# Walk-through of a nanobody design series against a MORN repeat protein

The target is a MORN repeat protein from Leptospira.

Target sequence, numbered sequentially from its first residue: MAYENGDRFDGEFFEDIKHGSGIYHYSNGDVFEGEYQFGYKEGPGVYRYANGDQYIGSYSKGKRQGLGKYIYFDGLILDGYWENNHLQGNAKIVNAKGSLVLEGTWKDSRWIGIAPTSSSTNTVEIPNP

Starting nanobody, numbered the same way: QVQLQESGGGLVQAGGSLRLSCAASGSISSIRSMGWYRQAPGKEREFVAGIGPPDIAFYADSVKGRFTISRDNDTVYLQMNSLKPEDTAVYYCAASTRSLIFLESDVRYWGQGTQVTVSS

Here is the predicted structure of the unmutated complex.
């Protein structure tokens, strides 16, 4: 289905509403592939940005929700928990080899400091050269 | 190809606030992350705050809870609250073509710096 804003949807419908599997092509070059319920992204999905980044995780009511990975074009992976499109709680960034680059705590995608936990990897470290 | 211009520095009493701004111009389409570094007299330049995709902010331990970074397209801001004398430094705007900016070696472009002085 092609929309007036240049977006395109290729997928399943129930009673003329996006429902089931589908691929949504944004006019800006972004692509979402995943599940829909009643017109909203719901369940697992992959969002591919035109800039080469991608998000792999779950959606609820059209918003990123639950565990997910944000994969950067340069090979870094942000592994964390999302609520209503925002990174929440403890998250970590690893390089392509799986080595830890950064770990910390976020609220609404903003760093809020060291979590009140006993884990030594909950601190934001400025890596030494 | 990219020019970074800081503004908003100055003299402030301990406990006060300042807001720094940095506007990027030129070939800015390649910039992925922006942030702030600072250098006090006789010290090495250190990371302060950065912001990059997907709108994720990072802070040095020394400033978290007091400083807030934000970005509006090609302009990055640093709101500095509860300022302390140890925050006195030249603050540099930084931009990178890399996803993260907390490693100085990833910084591609630097501003000229703006002086922040916090008196006791």
């Amino acid at each position: 289905m092609a929309y007036e804003n240049g977006d395109r949807f290729d997928g399943e419908f129930f009673e003329d509403i996006k429902h089931g599997s589908g691929i949504y092509h944004y006019s800006n070059g972004d692509v979402f592939e995943g599940e829909y319920q009643f017109g909203y992204k719901e369940g697992p999905g992959v969002y591919r940005y035109a800039n080469g980044d991608q998000y792999i995780g779950s959606y609820s009511k059209g918003k990123r929700q639950g565990l997910g990975k944000y994969i950067y074009f340069d090979g870094l992976i942000l592994d964390g928990y999302w609520e209503n499109n925002h990174l929440q709680g403890n998250a970590k960034i690893v390089n392509a080899k799986g080595s830890l680059v950064l770990e910390g705590t976020w609220k609404d995608s903003r760093w809020i400091g060291i979590a009140p936990t006993s884990s030594s990897t909950n601190t934001v470290e400025i890596p030494n050269p | 190809q990219v020019q970074l211009q800081e503004s908003g520095g100055g003299l402030v009493q301990a406990g006060g606030s300042l807001r720094l701004s940095c506007a990027a111009s030129g070939s800015i389409s390649s910039i992925r992350s922006m942030g702030w570094y600072r250098q006090a007299p006789g010290k090495e330049r250190e990371f302060v705050a950065g912001i990059g995709p997907p709108d994720i902010a990072f802070y040095a331990d020394s400033v978290k809870g007091r400083f807030t970074i934000s970005r509006d397209n090609d302009t990055v801001y640093l709101q500095m609250n509860s300022l302390k004398p140890e925050d006195t430094a030249v603050y540099y705007c930084a931009a990178s073509t890399r996803s993260l900016i907390f490693l100085e070696s990833d910084v591609r472009y630097w501003g000229q710096g703006t002086q922040v002085t916090v008196s006791s």

Every structure and every binding effect described here was computed, not measured in a laboratory.

1. The first mutant changed the starting design by P53W/R98Y. The pair was predicted to weaken binding to the target. P53, in CDR2, had packed against target Y70 and made a backbone hydrogen bond to target Y72; R98, in CDR3, had only grazed target D74. With both mutations the model no longer placed the binder reliably, so there were no new contacts to compare. Tryptophan is much bulkier than proline, and may not have fitted beside Y70. The starting design remained the incumbent.

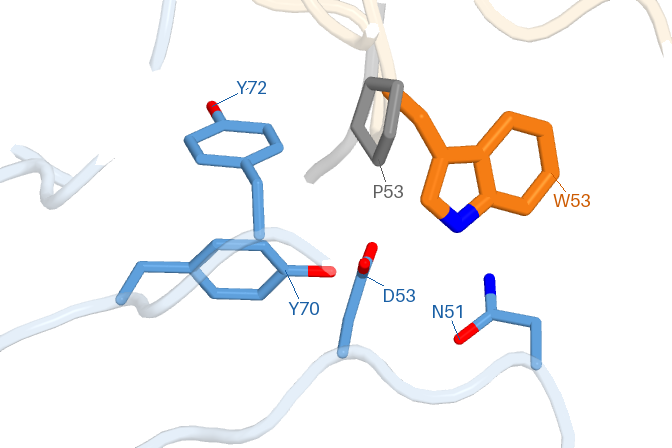
Close-up of P53W, with the old side chain in gray, the new one in orange and target residues N51, D53, Y70 and Y72 in blue. The close-ups each come from a single predicted structure, whose polar contacts are dashed; the discussion ignores those that don't recur across predictions.

2. The next mutant carried P53S/Y59M. Binding verdict for the pair in the binder, as predicted: improved. S53 kept both of the contacts P53 had made, the packing on target Y70 and the backbone hydrogen bond to target Y72. The visible change was at position 59, at the end of CDR2, where Y59 had only brushed target W111 and M59 packed against it. Methionine's flexible, nonpolar side chain probably suited that aromatic surface, though the pair was never split. Both mutations were carried forward in a new incumbent.

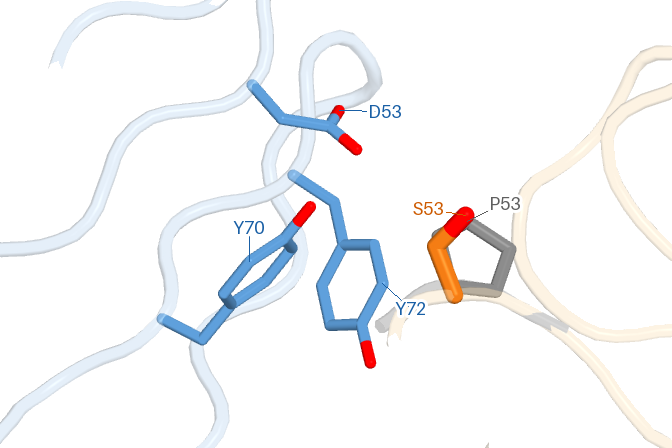
Close-up of P53S beside target residues D53, Y70 and Y72.

3. This mutant combined M59Y, which restored the original tyrosine, with F102L in CDR3. Summary line for M59Y/F102L and predicted binding to the target. Direction: downward, and by a large margin. In the incumbent, M59 packed on target W111 and F102 on target V101 and P127. The mutant gave no dependable placement. Leucine lacks phenylalanine's aromatic ring and may have covered the V101 and P127 surface less well, but the loss cannot be assigned to either mutation. The incumbent stayed.

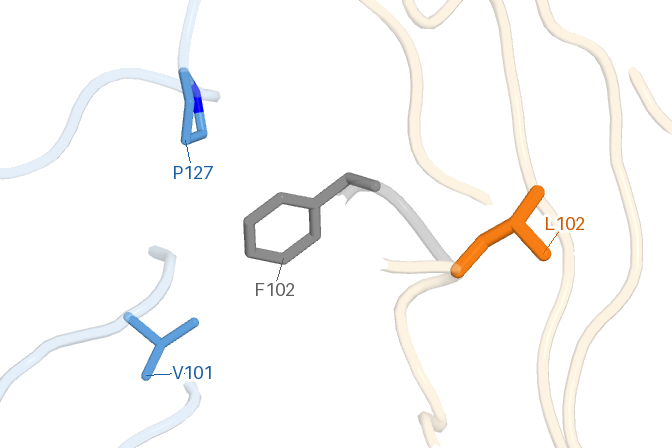
Close-up of F102L, with the mutant laid onto the earlier design's pose, near target residues V101 and P127.

4. Introduce F58N/M59Y, and what you got was a large predicted decline in binding. Both positions are in CDR2. F58 had packed on target L102 and W111, and M59 on W111 as well. The mutant's position on the target could not be modelled with confidence. Asparagine is polar, so it was probably a poor match for the nonpolar L102 that phenylalanine had covered. M59Y had now appeared in two unsuccessful pairs, but never alone. The incumbent was kept.

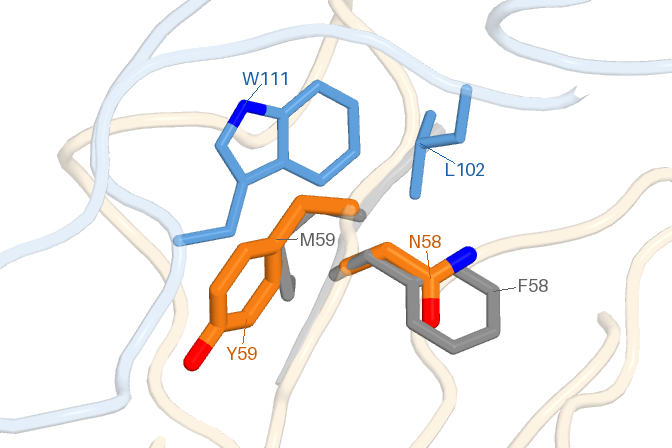
Close-up of F58N and M59Y beside target residues L102 and W111.

5. Had P54S/L100F been made, binding of this binder to the target would probably have been badly compromised, according to the predictions. P54, in CDR2, packed on target Y70 and W82; L100, in CDR3, packed on target L76 and I93. Neither replacement could be read in a trustworthy pose. Serine is smaller and more polar than proline, and likely offered those two aromatic residues less nonpolar surface. The incumbent was unchanged.

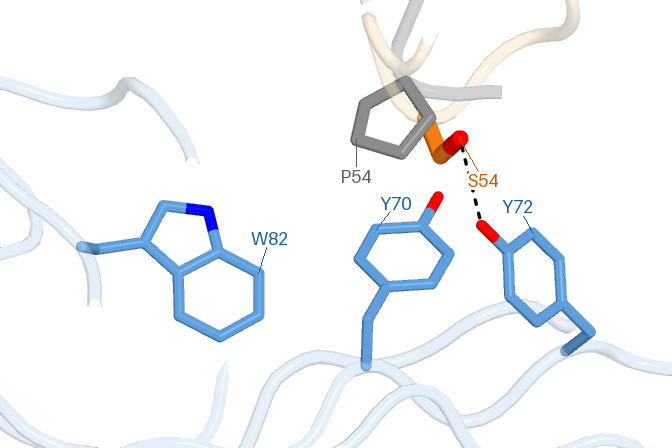
Close-up of P54S near target residues Y70, Y72 and W82.

6. I56R/A57P yielded a binder that, compared to the incumbent, was predicted to grip the target far less firmly. I56, in the middle of CDR2, sat among target L78, L87, W106 and S109, while its neighbor A57 made a backbone hydrogen bond to target W106. No reliable arrangement emerged for the mutant. Arginine would have put a positive charge into a largely nonpolar site, a plausible source of trouble, although A57P was changed at the same time. The incumbent held.

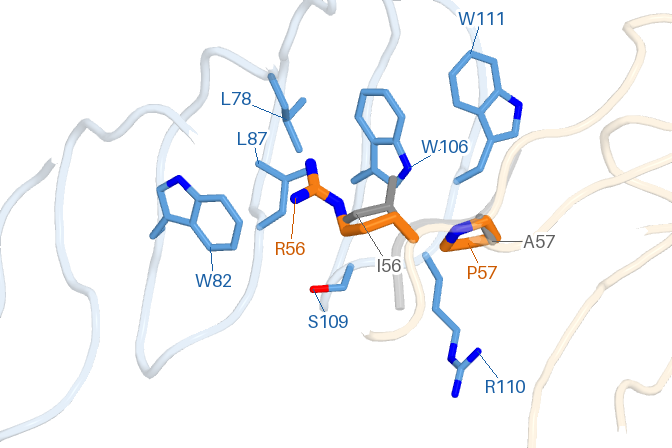
Close-up of I56R and A57P, with the mutant laid onto the earlier design's pose, near target residues L78, W82, L87, W106, S109, R110 and W111.

7. Here F58I in CDR2 was joined by L103S in CDR3. The pair was predicted to strengthen binding to the target by a large margin. I58 still packed on target L102 but gave up W111. L103 had made no steady contact, and S103 came only near target N128 and P129. Elsewhere, binder P54 gained packing on target R64, and F102 on L76 and I93; R98 lost a salt bridge with D74, and L100 its packing on I93. Isoleucine is smaller than phenylalanine, which may have let neighboring residues settle closer. The two mutations were not separated, and both were carried forward in the new incumbent.

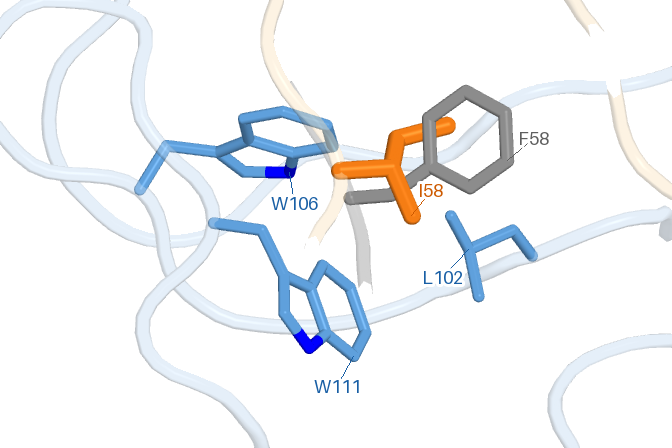
Close-up of F58I beside target residues L102, W106 and W111.

8. The mutant R32I/E104W changed one residue in CDR1 and one in CDR3. Binding verdict for the pair in the binder, as predicted: much worsened. R32 had used its side chain to hydrogen-bond to the backbone of target N51, and had also packed on target F73. E104 had no steady target contact. The mutant's pose was too uncertain to interpret. Isoleucine's side chain cannot hydrogen-bond, so the link to N51 was probably lost. The incumbent stayed.

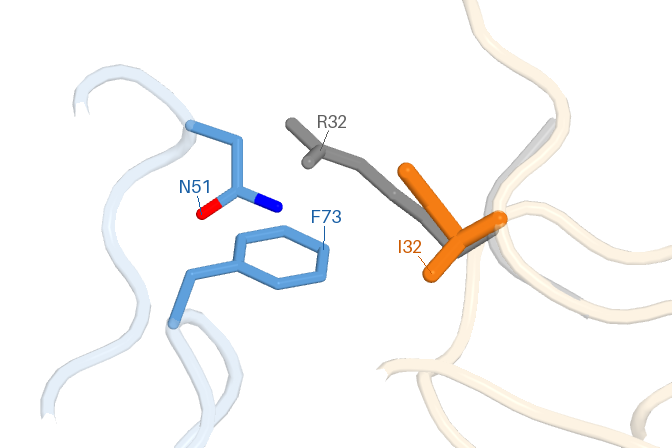
Close-up of R32I, with the mutant laid onto the earlier design's pose, near target residues N51 and F73.

9. Two neighbors in CDR3 changed together, as R98L/S99N. Summary line for the pair and predicted binding to the target. Direction: steeply downward. R98 only skimmed target D74. S99 did more: it packed on target Y72 and hydrogen-bonded to D74 through both its backbone and its side chain. The model could not settle on a pose for the mutant. Asparagine is also polar but larger than serine, and may have crowded this compact site. The incumbent remained.

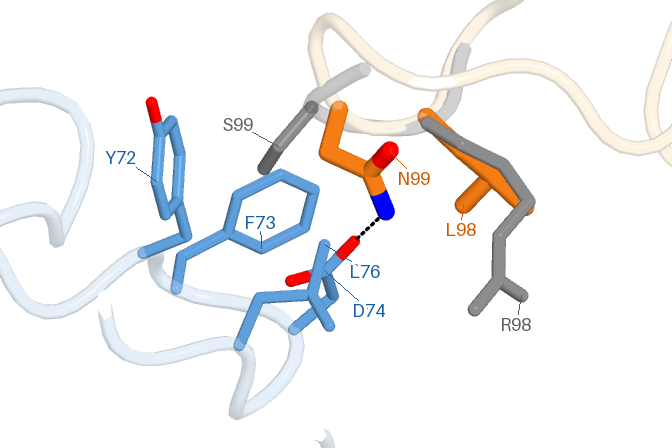
Close-up of S99N and R98L near target residues Y72, F73, D74 and L76.

10. Introduce S53I/I58M, and what you got was a predicted decline in binding, again a large one. Both residues lie in CDR2. S53 made a backbone hydrogen bond to target Y72, and I58 packed on target L102. No firm placement came back for the mutant. Methionine is nonpolar like isoleucine, so polarity does not explain a problem at 58; the greater bulk of isoleucine at 53 is one possibility. The incumbent was retained.

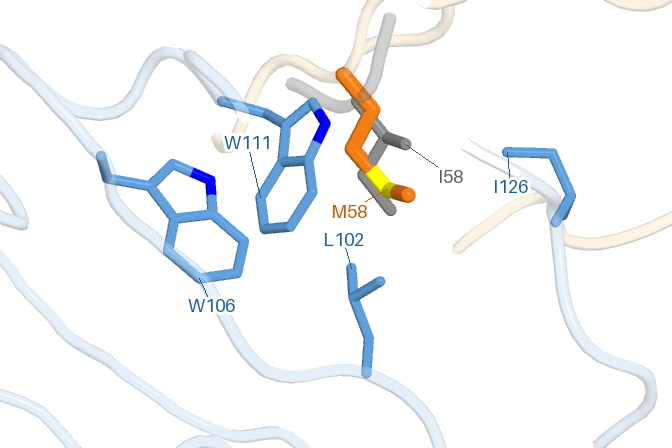
Close-up of I58M near target residues L102, W106, W111 and I126.

11. Had S53R/T97S been made, binding to the target would probably have been severely compromised, by prediction. This time the pose could be read. R53 kept the backbone hydrogen bond to target Y72, and S97, in CDR3, grazed target F73 just as T97 had. The only recorded loss was binder P54's packing on target R64. Arginine's size and charge may have disturbed that neighbor, but the contacts leave most of the drop unexplained. The incumbent stayed.

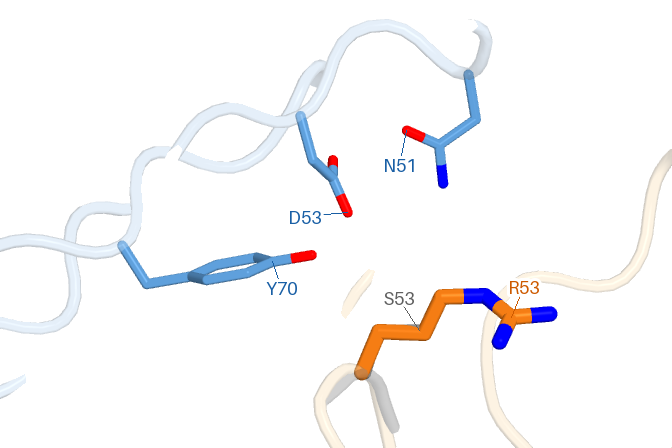
Close-up of S53R near target residues N51, D53 and Y70.

12. A57N/F102W yielded a binder that, compared to the incumbent, was predicted to grip the target far less firmly. A57 had paired backbone to backbone with target S109 and W111 and packed on R110. N57 instead made a backbone hydrogen bond to W106 and a side-chain one to the backbone of W111. F102 had packed on target L76, I93, V101 and L102; W102 held none of them steadily. L100 gained I93, while P54 lost R64 and W82, and T68 lost R110. Tryptophan was probably too large for phenylalanine's place. The incumbent held.

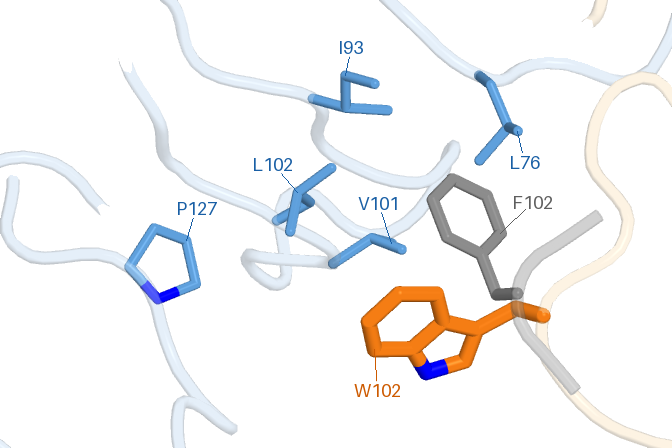
Close-up of F102W near target residues L76, I93, V101, L102 and P127.

13. In CDR2, the next mutant carried D55T/I56L. The pair was predicted to weaken binding to the target greatly. Position 55 merely touched target S109 before and after. I56 had packed on target L78, L87 and W106, whereas L56 packed on Y72 as the whole binder shifted. S53 lost its backbone bond to Y72, and P54 its packing on R64 and W82. Leucine matches isoleucine in size and polarity, so the different branching of its side chain may have mattered. The incumbent was kept.

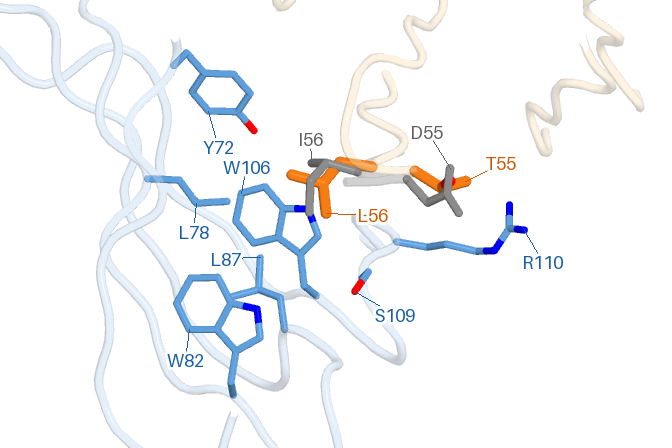
Close-up of I56L and D55T near target residues Y72, L78, W82, L87, W106, S109 and R110.

14. The mutant S53T/F102T placed threonine in both CDR2 and CDR3. Binding verdict for the pair in the binder, as predicted: much worsened. T53 only brushed target Y72, without the backbone hydrogen bond, and T102 touched V101 lightly where F102 had packed on L76, I93, V101 and L102. The pose moved: R32 exchanged its bond to N51 for a salt bridge with D53, and P54 exchanged R64 and W82 for Y72. Threonine is smaller and more polar than phenylalanine, and probably left the nonpolar patch poorly covered. The incumbent remained.

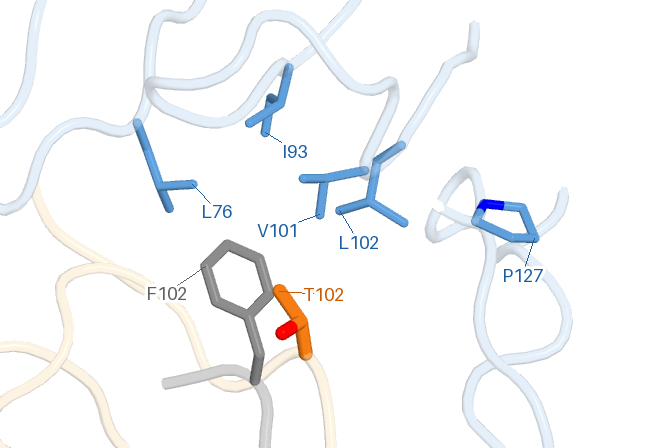
Close-up of F102T near target residues L76, I93, V101, L102 and P127.

15. Two acidic residues came in with D55E/S103D. Summary line for the pair and predicted binding to the target. Direction: downward, by a wide margin. E55 grazed target S109 as D55 had. D103 lost the slight proximity S103 had to target N128 and P129. Binder P54 also let go of R64, and T68, in the framework, of R110. The added negative charge at 103 may have been unwelcome, but these modest changes do not account for so large a drop. The incumbent stayed.

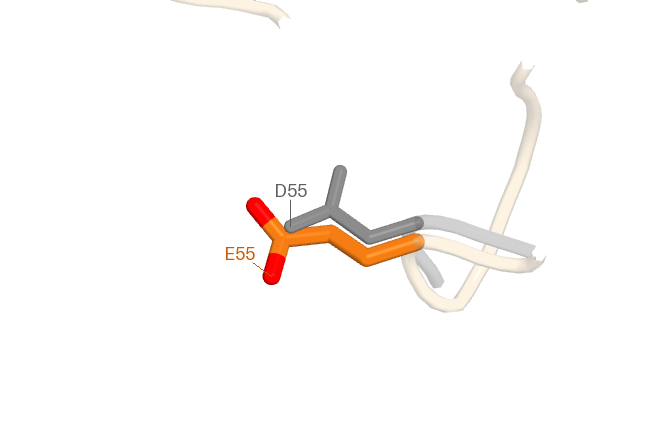
Close-up of D55E, with no target residue close enough to be drawn.

16. Introduce A57I/E104G, and what you got was a large predicted decline in binding. I57 kept backbone pairing with target W111 but exchanged S109 for G113, and packed on I112 instead of R110. Position 104 had no steady contact either way. The binder shifted: D61 gained I114 and F102 gained P116, while P54 lost R64 and W82, and I56 lost L78. Isoleucine is far larger than alanine and may have forced the move. The incumbent was unchanged.

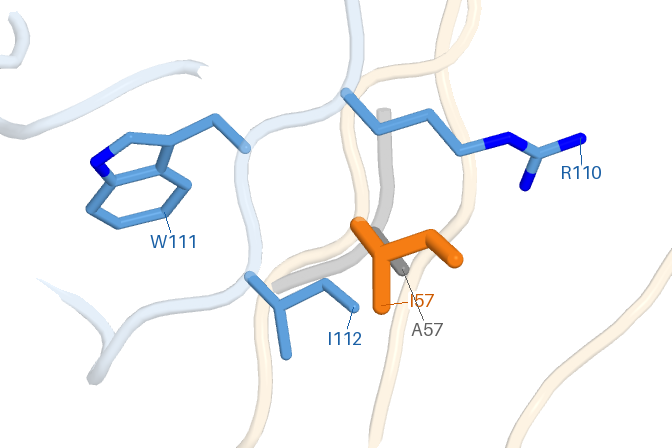
Close-up of A57I, with the old binder laid onto the new pose, near target residues R110, W111 and I112.

17. Had P54V/I56V been made, binding to the target would probably have been badly compromised, by prediction. P54 packed on target R64, Y70 and W82, and I56 on L78, L87 and W106. No dependable pose was found for the mutant. Valine is smaller than isoleucine and may have underfilled the site at 56. The incumbent stood.

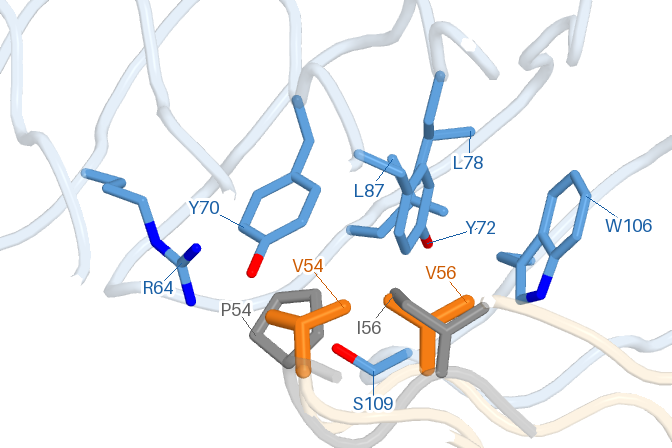
Close-up of I56V and P54V near target residues R64, Y70, Y72, L78, L87, W106 and S109.

The overall best was therefore the mutant from paragraph 7, carrying P53S, Y59M, F58I and L103S. It was predicted to bind far better than the starting design, with moderate confidence in its interface.

Final design: QVQLQESGGGLVQAGGSLRLSCAASGSISSIRSMGWYRQAPGKEREFVAGIGSPDIAIMADSVKGRFTISRDNDTVYLQMNSLKPEDTAVYYCAASTRSLIFSESDVRYWGQGTQVTVSS

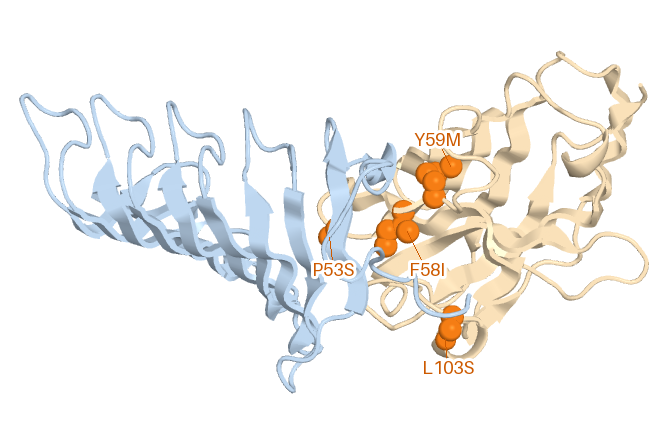
The whole final complex, with the target in pale blue, the binder in pale orange and the side chains that differ from the start as orange spheres.

What this target wants from a binder, as far as the predictions go, is a closely fitted CDR2 and a CDR3 that covers its nonpolar patch. At 56 they favored isoleucine against L78, L87 and W106; arginine, leucine and valine all came in losing pairs. At 57 they favored small alanine, whose backbone pairs with S109 and W111, over proline, asparagine or isoleucine. P54 was favored beside R64, Y70 and W82, and serine at 53, where larger side chains fared poorly. Position 58 seemed to want a nonpolar side chain, with isoleucine best, and 59 favored methionine on W111.

In CDR3, the predictions favored phenylalanine at 102 over leucine, tryptophan or threonine, small polar S99 beside D74, and L100 on Y72 and L76. In CDR1, they favored R32, which reaches N51 and F73. The things to avoid are charge or polarity in the nonpolar sites, and added bulk at 53 and 57. Because every mutant carried two mutations, each of these lessons about a single position remains an inference.